The surface covered by this nanobody (VHH) on small ribosomal subunit protein uS17 was made mainly of β-strands, together with loop residues near the C-terminus, and it mixed nonpolar side chains with charged ones. All structures and binding effects described here were predicted by computation, not measured in a laboratory.

Target sequence: MNKNEKMVRSLMGTVVSNKMNDTVVVRVERRVKHPKYGKFIKRSTKIHAHDKGNEGQIGDIVTIRECRPISKTKSWTLVKINERAEKVE

Starting binder sequence: ELQLVESGGGLVQAGGSLTVSCAASGRTISNFTLGWSRQAPGKERELVAVILISGDTYYADTVKGRFTISRDNAKNTLYLQMNSLKPEDTAMYYCAAWDTYENDKTYWGQGTQVTVSG

Co-folded model of the target and the binder:
Amino acid sequence: MNKNEKMVRSLMGTVVSNKMNDTVVVRVERRVKHPKYGKFIKRSTKIHAHDKGNEGQIGDIVTIRECRPISKTKSWTLVKINERAEKVE
Amino acid sequence: ELQLVESGGGLVQAGGSLTVSCAASGRTISNFTLGWSRQAPGKERELVAVILISGDTYYADTVKGRFTISRDNAKNTLYLQMNSLKPEDTAMYYCAAWDTYENDKTYWGQGTQVTVSG
């Protein structure tokens, strides 16, 4: 197993915005059992990810990966579109 | 692990309605982003509807206003209500689940055929 793959975090989420140049906003959600209180809680995070050429479209399921900071708020990059939303031809 | 089985496909007249279902087993669907994709003859499989863990939904422009995705966590079942069907909606419809915390972990069903005539 590649050592870099073990240390680099990847997440799947849904593109919720693509209005910024070379950037998608990806919503990552998970329902987890709270370790202290035992009740299920929803974790929802919007992540700004680098997307050179604005390949991601709203509704796409994408994989983003942690990378060196590109800017103060952008330290993730789009690496794969897992399922592309249907487009008008 | 998670297994998905679609049902409810069939032949329907243009302008008609149809509900397709996706029964899940092995794990609860409440922990996944869920969706429906379709593959028309000669085309790539493409996503038409997504429902997030939160319940928020996203639709492809091609189906917006006509299709409704929903889920019933108690029955462990995902639904797609399709109204105002057009011949262009003819496709194999696939249920999908994505684990948002694991890279490349996607679950697919085998598909159910929807054919819209007239």
């Amino acid at each position: 197993m590649n050592k870099n793959e073990k240390m680099v975090r990847s997440l799947m989420g849904t593109v919720v915005s693509n209005k910024m140049n070379d950037t998608v906003v990806v919503r990552v959600e998970r329902r987890v059992k709270h370790p202290k209180y035992g009740k299920f809680i929803k974790r929802s995070t919007k992540i700004h990810a680098h997307d050179k050429g604005n390949e991601g479209q709203i509704g796409d399921i994408v994989t983003i990966r942690e990378c060196r900071p590109i800017s103060k708020t952008k330290s993730w990059t789009l690496v794969k579109i897992n399922e592309r939303a249907e487009k008008v031809e | 692990e998670l297994q998905l089985v679609e049902s409810g496909g069939g032949l329907v007249q243009a302008g008609g309605s149809l509900t397709v279902s996706c029964a899940a087993s092995g794990r609860t669907i409440s922990n996944f982003t869920l969706g429906w994709s379709r593959q028309a003859p000669g085309k790539e499989r493409e996503l038409v509807a997504v429902i997030l863990i939160s319940g928020d939904t996203y639709y492809a422009d091609t189906v917006k206003g006509r299709f409704t995705i929903s889920r019933d966590n108690a029955k462990n079942t995902l639904y797609l209500q399709m109204n105002s069907l057009k011949p262009e909606d003819t496709a194999m419809y696939y249920c999908a689940a994505w684990d948002t915390y694991e890279n490349d972990k996607t679950y697919w069903g085998q598909g159910t055929q929807v054919t819209v005539s007239g």

Numbering ran sequentially along each chain, without an antibody scheme. In the starting model, binder CDR2 lay over target Thr14, Val16, Arg27 and Glu29, CDR3 reached target Met12, Arg30 and Ile61, and the framework held the target's C-terminal stretch. Each mutant was made from the running best, initially the starting design, and compared with it. All mutations were in the binder.

The first mutant, W98Y/T100S, altered two CDR3 residues. Trp98 had rested against target Met12, Ile61 and Glu83, and Thr100 had hydrogen-bonded to the backbone of target Glu29. The predicted hold on the target was looser. Both replacements kept those partners, although framework contacts shifted and binder Ser37 lost its hydrogen bond to target Glu83. The smaller side chains may have filled the site less completely.

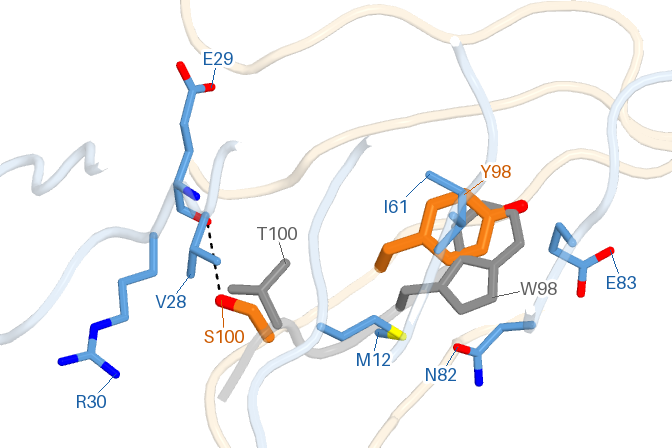
W98Y/T100S near target Met12, Glu29, Ile61 and Glu83, with old side chains gray, new ones orange and target residues blue. These views use one predicted model apiece and draw its polar contacts as dashes; only those that persist from model to model count as bonds in the text.

L52R/Y101A replaced CDR2 Leu52, which lay against target Thr14, Arg27 and Glu29, and CDR3 Tyr101, which touched target Arg30. With this pair, computed binding came out far weaker than for the running best. The binder could not be placed reliably, so no new contacts could be assigned. A long, positive side chain may have fitted poorly beside target Arg27, though losing the tyrosine ring could also have mattered.

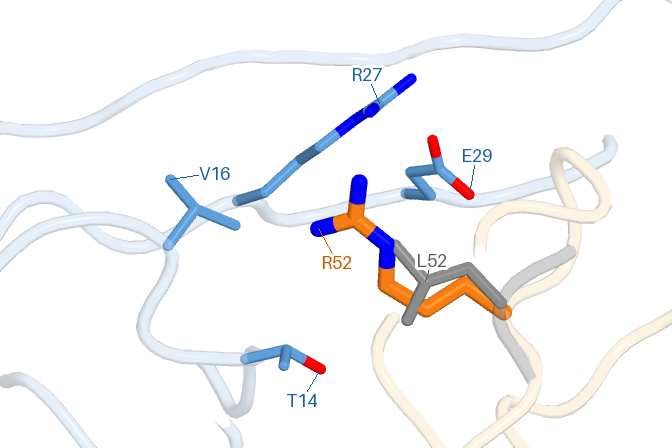
L52R overlaid on the earlier design's pose, with target Thr14, Val16, Arg27 and Glu29.

Y58N/W98L exchanged CDR2 Tyr58, which covered target Thr14 and Val16, along with Trp98 over target Met12, Ile61 and Glu83. The mutant was predicted to bind far more loosely than the running best. No dependable complex emerged. Removing two aromatic rings plausibly cost too much buried surface, but their shares could not be separated.

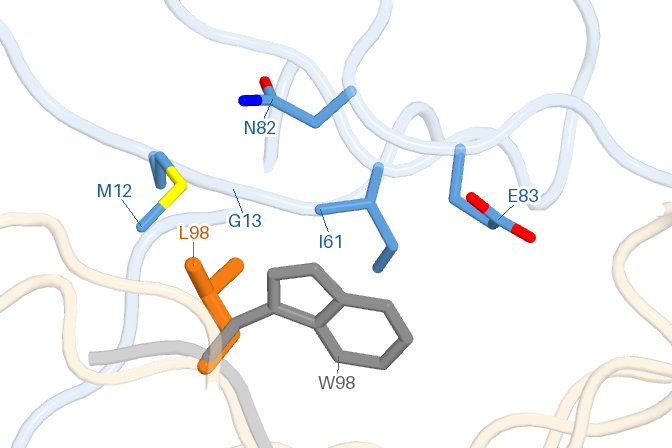
W98L overlaid on the earlier design's pose, with target Met12, Ile61 and Glu83.

I53M changed a CDR2 isoleucine that leaned on target Glu29 and Arg30 and made a backbone hydrogen bond to the former. The modelled hold became tighter, and the mutation was carried forward. Met53 kept these contacts, while binder Tyr101 gained packing against target Arg31 and a hydrogen bond to its backbone. The flexible, unbranched methionine may have let the neighboring loops settle more closely.

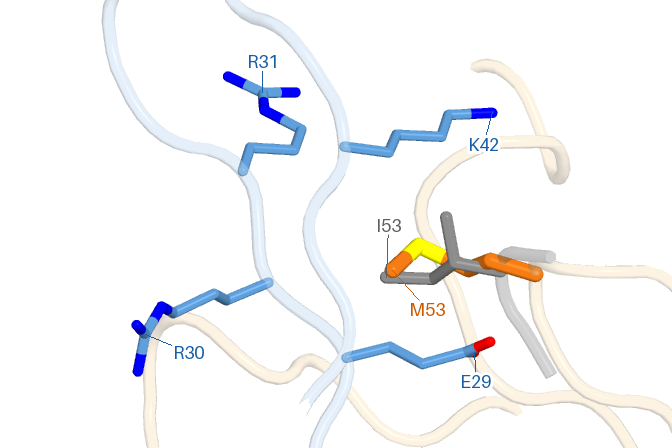
I53M beside target Glu29, Arg30, Arg31 and Lys42.

L52F/N103Q altered Leu52, lying on target Thr14, Arg27 and Glu29, and CDR3 Asn103, which had no persistent partner. Predicted binding came out much weaker than for the running best, and the binder's position was uncertain. Since only the leucine had been in steady contact, a poor fit of the wider, rigid phenyl ring was the likelier cause.

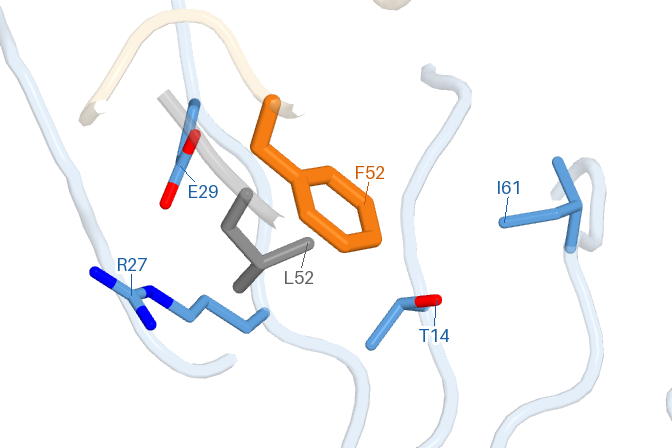
L52F beside target Thr14, Arg27, Glu29 and Ile61.

N31Q/L52K lengthened CDR1 Asn31, which touched target Arg31, and put lysine at the Leu52 site over target Thr14, Arg27 and Glu29. The prediction was for far looser binding than that of the running best. No trustworthy arrangement of the chains was found. Lysine may have been too long and polar for the leucine site, although an effect of the glutamine was not excluded.

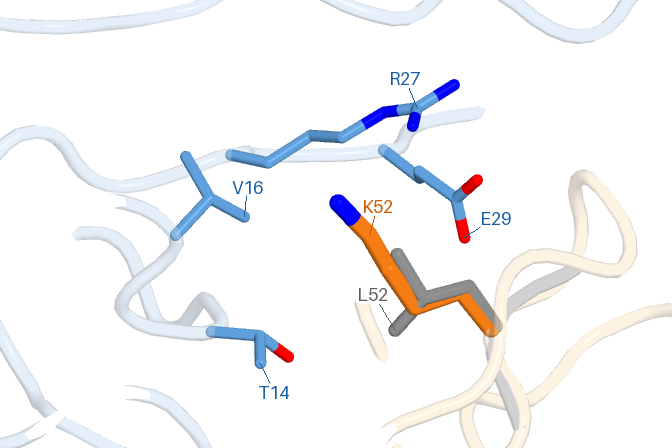
L52K overlaid on the earlier design's pose, with target Thr14, Val16, Arg27 and Glu29.

D104L replaced a CDR3 aspartate that had formed a salt bridge with target Lys80 at the start but only grazed target Thr63 in the running best. The computed hold tightened, making I53M/D104L the running best. Leu104 settled against target Ser10, Leu11 and Met12. The gain probably came from trading a poorly engaged charge for a side chain able to bury this largely nonpolar stretch of strand.

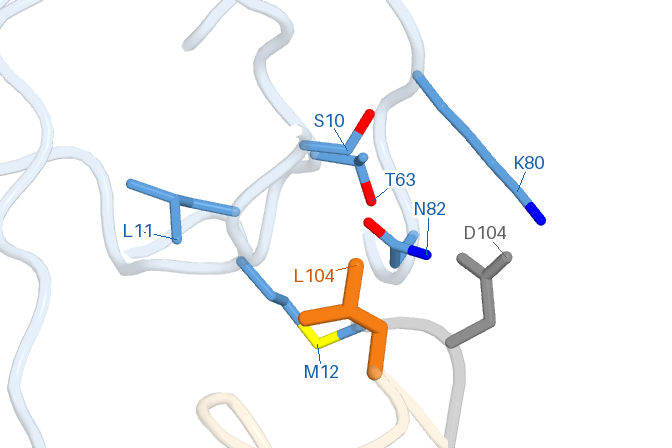
D104L with target Ser10, Leu11, Met12, Thr63 and Lys80.

S54G removed the side chain of CDR2 Ser54, which hydrogen-bonded to target Glu29 through both its hydroxyl and its backbone. With glycine, predicted binding came out about equal to the running best, and serine was retained. Only the backbone bond survived, suggesting that the hydroxyl added little, as is common where water competes for a hydrogen bond.

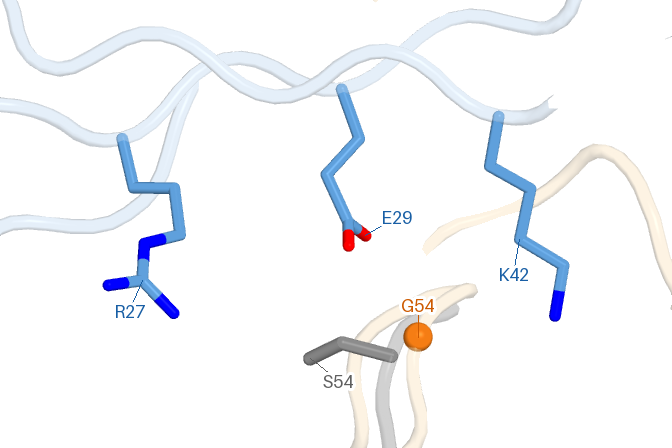
S54G beside target Arg27, Glu29 and Lys42.

L52K/S54N changed Leu52, now resting on target Arg27 and Glu29, together with Ser54, bonded to the same glutamate. This mutant was expected to bind much more loosely than the running best. Its contacts could not be modelled reliably. The serine side chain had appeared dispensable, which pointed toward the loss of leucine, though asparagine could have added crowding of its own.

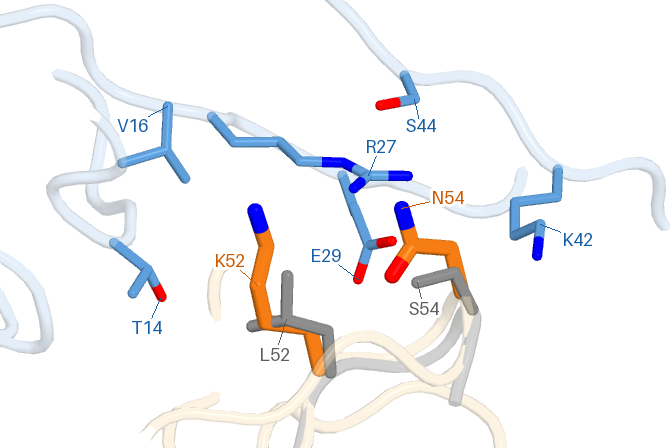
L52K/S54N overlaid on the earlier design's pose, with target Thr14, Arg27, Glu29 and Lys42.

Y58R/L104Y replaced Tyr58, on target Thr14 and Val16, and Leu104, on target Ser10, Leu11 and Met12. The effect on the predicted hold was to loosen it. Arg58 sat near the like charge of target Arg27, Tyr104 exchanged target Leu11 for Thr63, and binder Val50 lost contact with target Ile61. Repulsion and poorer packing were both plausible causes.

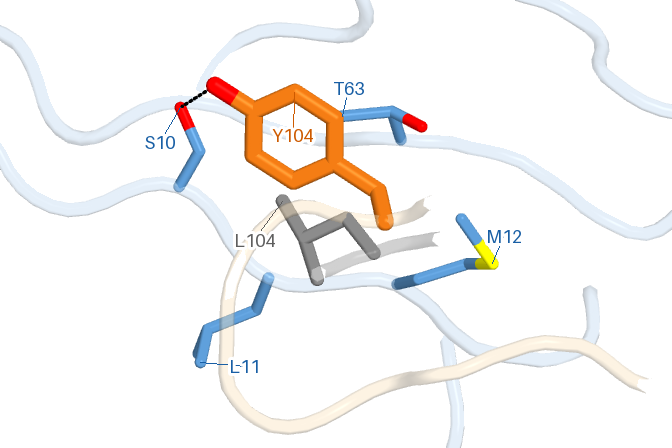
L104Y beside target Ser10, Leu11, Met12 and Thr63.

W98F/Y101V substituted Trp98, against target Met12, Ile61 and Glu83, and Tyr101, against target Arg30. Computed binding came out roughly level with the running best, which stayed unchanged. Both new residues kept the old partners, while binder Met53 reached target Lys42 and binder Ser54 bonded to target Arg27. Smaller nonpolar side chains apparently sufficed in this setting, unless the added contacts offset a loss.

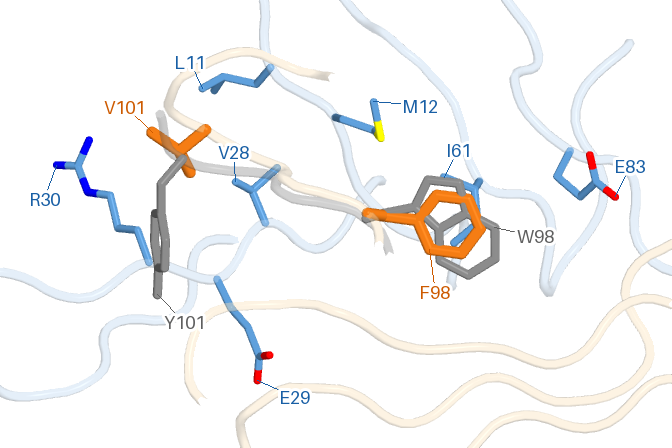
W98F/Y101V with target Met12, Arg30, Ile61 and Glu83.

E102Y/L104V changed CDR3 Glu102, which had no lasting target contact, and shortened Leu104, which covered target Ser10, Leu11 and Met12. The mutant was predicted to bind more tightly than the running best, and both mutations were carried forward alongside I53M. Tyr102 lay against target Arg30 and hydrogen-bonded to the backbone of target Arg31, while Val104 retained target Leu11 and Met12. Aromatic rings pack well against arginine, so the tyrosine offered a plausible explanation, but neither mutation was examined alone.

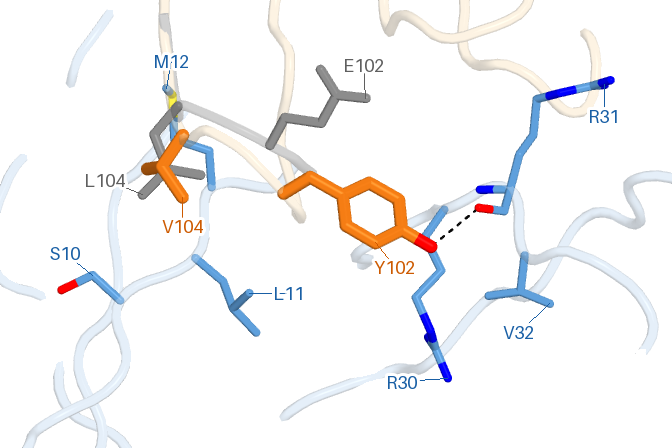
E102Y/L104V with target Leu11, Met12, Arg30 and Arg31.

S54G was then made in this background, where Ser54 still formed both hydrogen bonds to target Glu29. The modelled hold was neither tighter nor looser, and serine again stayed. Gly54 preserved the backbone bond, binder Met53 lost a backbone bond to target Lys42, and binder Thr62 gained contact with target Lys87. The hydroxyl once more seemed to contribute little.

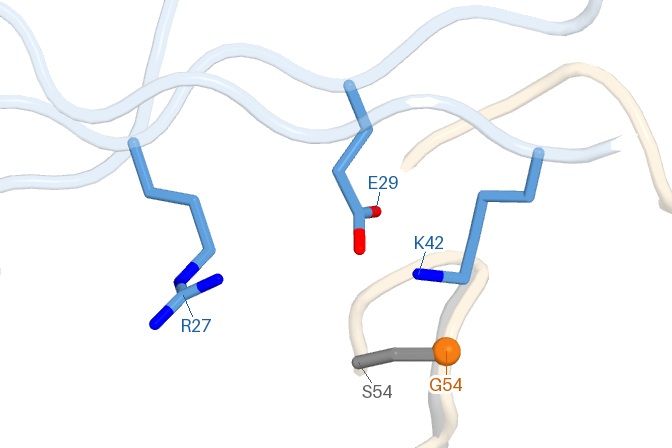
S54G with target Arg27, Glu29 and Lys42.

L52R/S54K put positive side chains in place of Leu52, on target Arg27 and Glu29, and Ser54, bonded to target Glu29. With these mutations, predicted binding came out far weaker than for the running best. The model gave no well-defined complex. Despite the nearby glutamate, two long cations may have been hard to accommodate close to target Arg27 and Lys42.

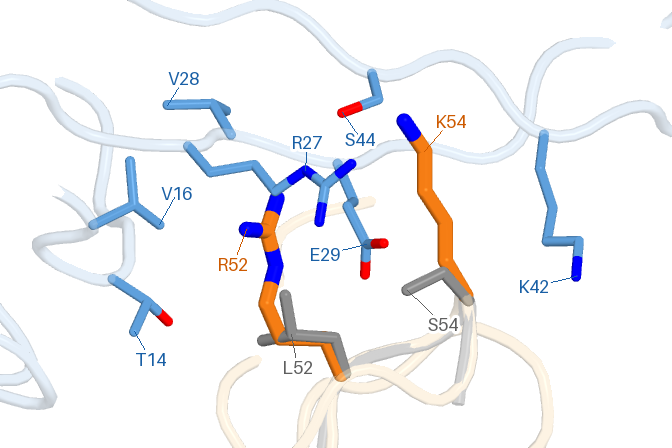
L52R/S54K overlaid on the earlier design's pose, with target Thr14, Arg27, Glu29 and Lys42.

Y58W enlarged Tyr58, which by now touched target Thr14, Val16, Ile58 and Gly59. In predicted binding it was indistinguishable from the running best, and it was not adopted. Trp58 lay on target Gly59 and Ala85 instead, and binder Leu47 took over from Val50 against target Ile61. A different aromatic ring could apparently find packing of similar value.

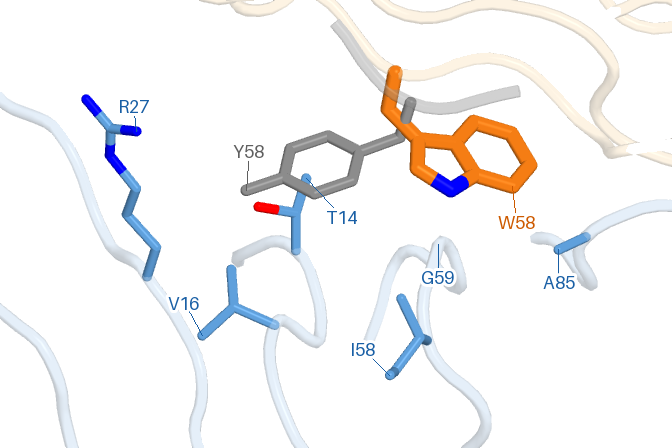
Y58W with target Thr14, Val16, Ile58, Gly59 and Ala85.

Y58R, now on its own, replaced the same tyrosine over target Thr14, Val16, Ile58 and Gly59. The computed hold became looser. Arg58 found no stable partner, so lost ring packing was the simplest explanation, and one that also fitted Y58R/L104Y.

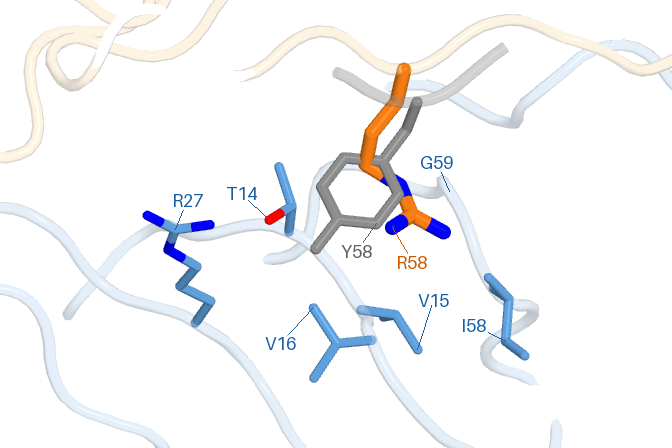
Y58R with target Thr14, Val16, Arg27, Ile58 and Gly59.

Y101F removed the hydroxyl of Tyr101, which in the running best sat against target Leu11, Val28 and Arg30. With phenylalanine, modelled binding came out far weaker. Phe101 touched only target Arg30, binder Thr100 lost its backbone hydrogen bond with target Met12, and binder Tyr58 left target Ile58 and Gly59. The tyrosine may have helped seat CDR3, although no hydrogen bond from its hydroxyl was seen that would explain so large an effect.

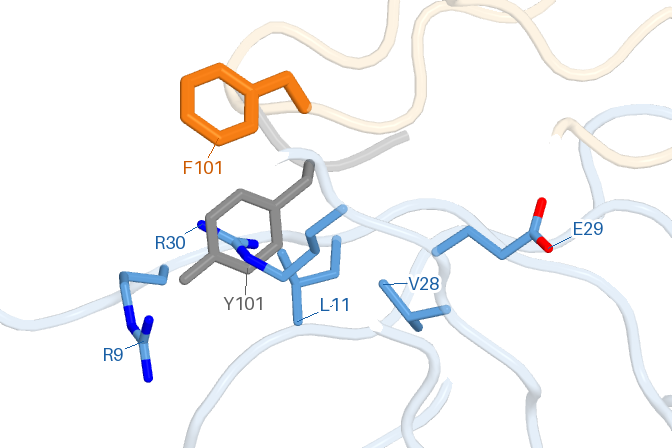
Y101F beside target Arg9, Leu11, Val28 and Arg30.

Y101G took away the whole side chain that lay on target Leu11, Val28 and Arg30. Binding was predicted to be looser than for the running best. Gly101 took over the backbone bond to target Met12 from binder Thr100, and binder Tyr102 lost its bond to target Arg31. Lost packing was the likely cost, and valine may have been tolerated earlier because Tyr101 then touched only target Arg30. The contacts did not explain why glycine cost less than phenylalanine.

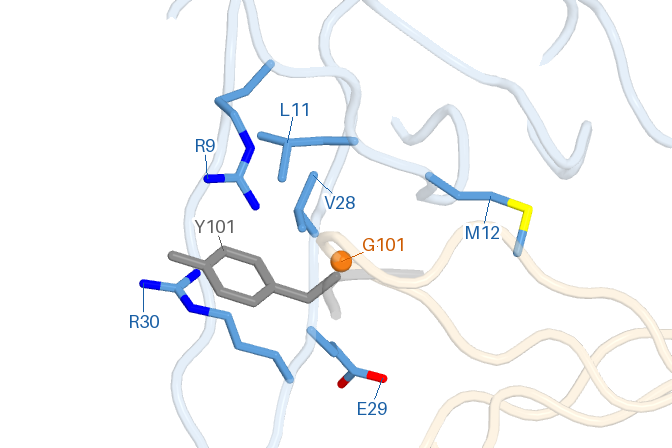
Y101G beside target Leu11, Met12, Val28 and Arg30.

Y102K/K105N replaced Tyr102, which lay on target Arg30 and bonded to the backbone of target Arg31, and CDR3 Lys105, which merely brushed target Met12. The predicted hold was far looser. Neither new residue kept a consistent contact. Losing the ring and placing a positive charge near two target arginines could account for this, though K105N may have contributed.

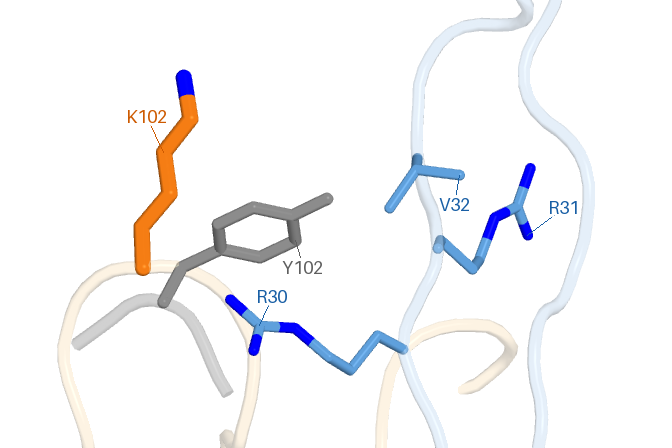
Y102K beside target Arg30, Arg31 and Val32.

The best design overall was I53M/E102Y/D104V. It was predicted to bind far better than the starting design, and its interface was modelled with confidence.

Final binder sequence: ELQLVESGGGLVQAGGSLTVSCAASGRTISNFTLGWSRQAPGKERELVAVILMSGDTYYADTVKGRFTISRDNAKNTLYLQMNSLKPEDTAMYYCAAWDTYYNVKTYWGQGTQVTVSG

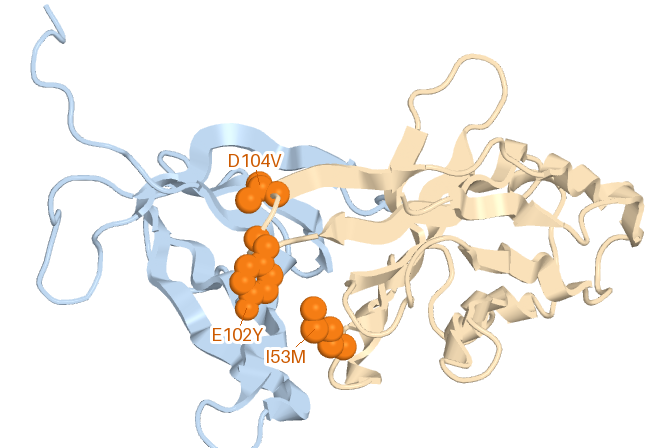
The whole final complex, with the target pale blue, the binder pale orange and the side chains changed by I53M/E102Y/D104V as orange spheres.

Taken together, the predictions favored a CDR3 that covered the target's strands with aromatic and aliphatic side chains. This meant tryptophan, or possibly phenylalanine, at binder position 98 over target Met12 and Ile61, tyrosines at 101 and 102 around target Arg30, and leucine or valine at 104 on target Leu11 and Met12. In CDR2 they favored leucine at 52, methionine at 53 and an aromatic ring at 58, while serine or glycine at 54 supplied the backbone bond to target Glu29. The final model also retained salt bridges from binder Arg38, Arg45 and Asp56 to target Glu86, Glu83 and Arg27, respectively, and backbone pairing of binder Leu47 with target Arg84 and Glu86, although no mutant probed these positions.

The predictions disfavored arginine at binder position 58 and replacement of Tyr101 by phenylalanine or glycine once it lay against target Leu11 and Val28. Every mutant carrying arginine, lysine or phenylalanine at 52, or lysine at 102, was computed to bind far more weakly, though always in company with a second mutation. The most consistent thing to avoid was trading a well-packed binder side chain for a long, positive one near the target's arginines.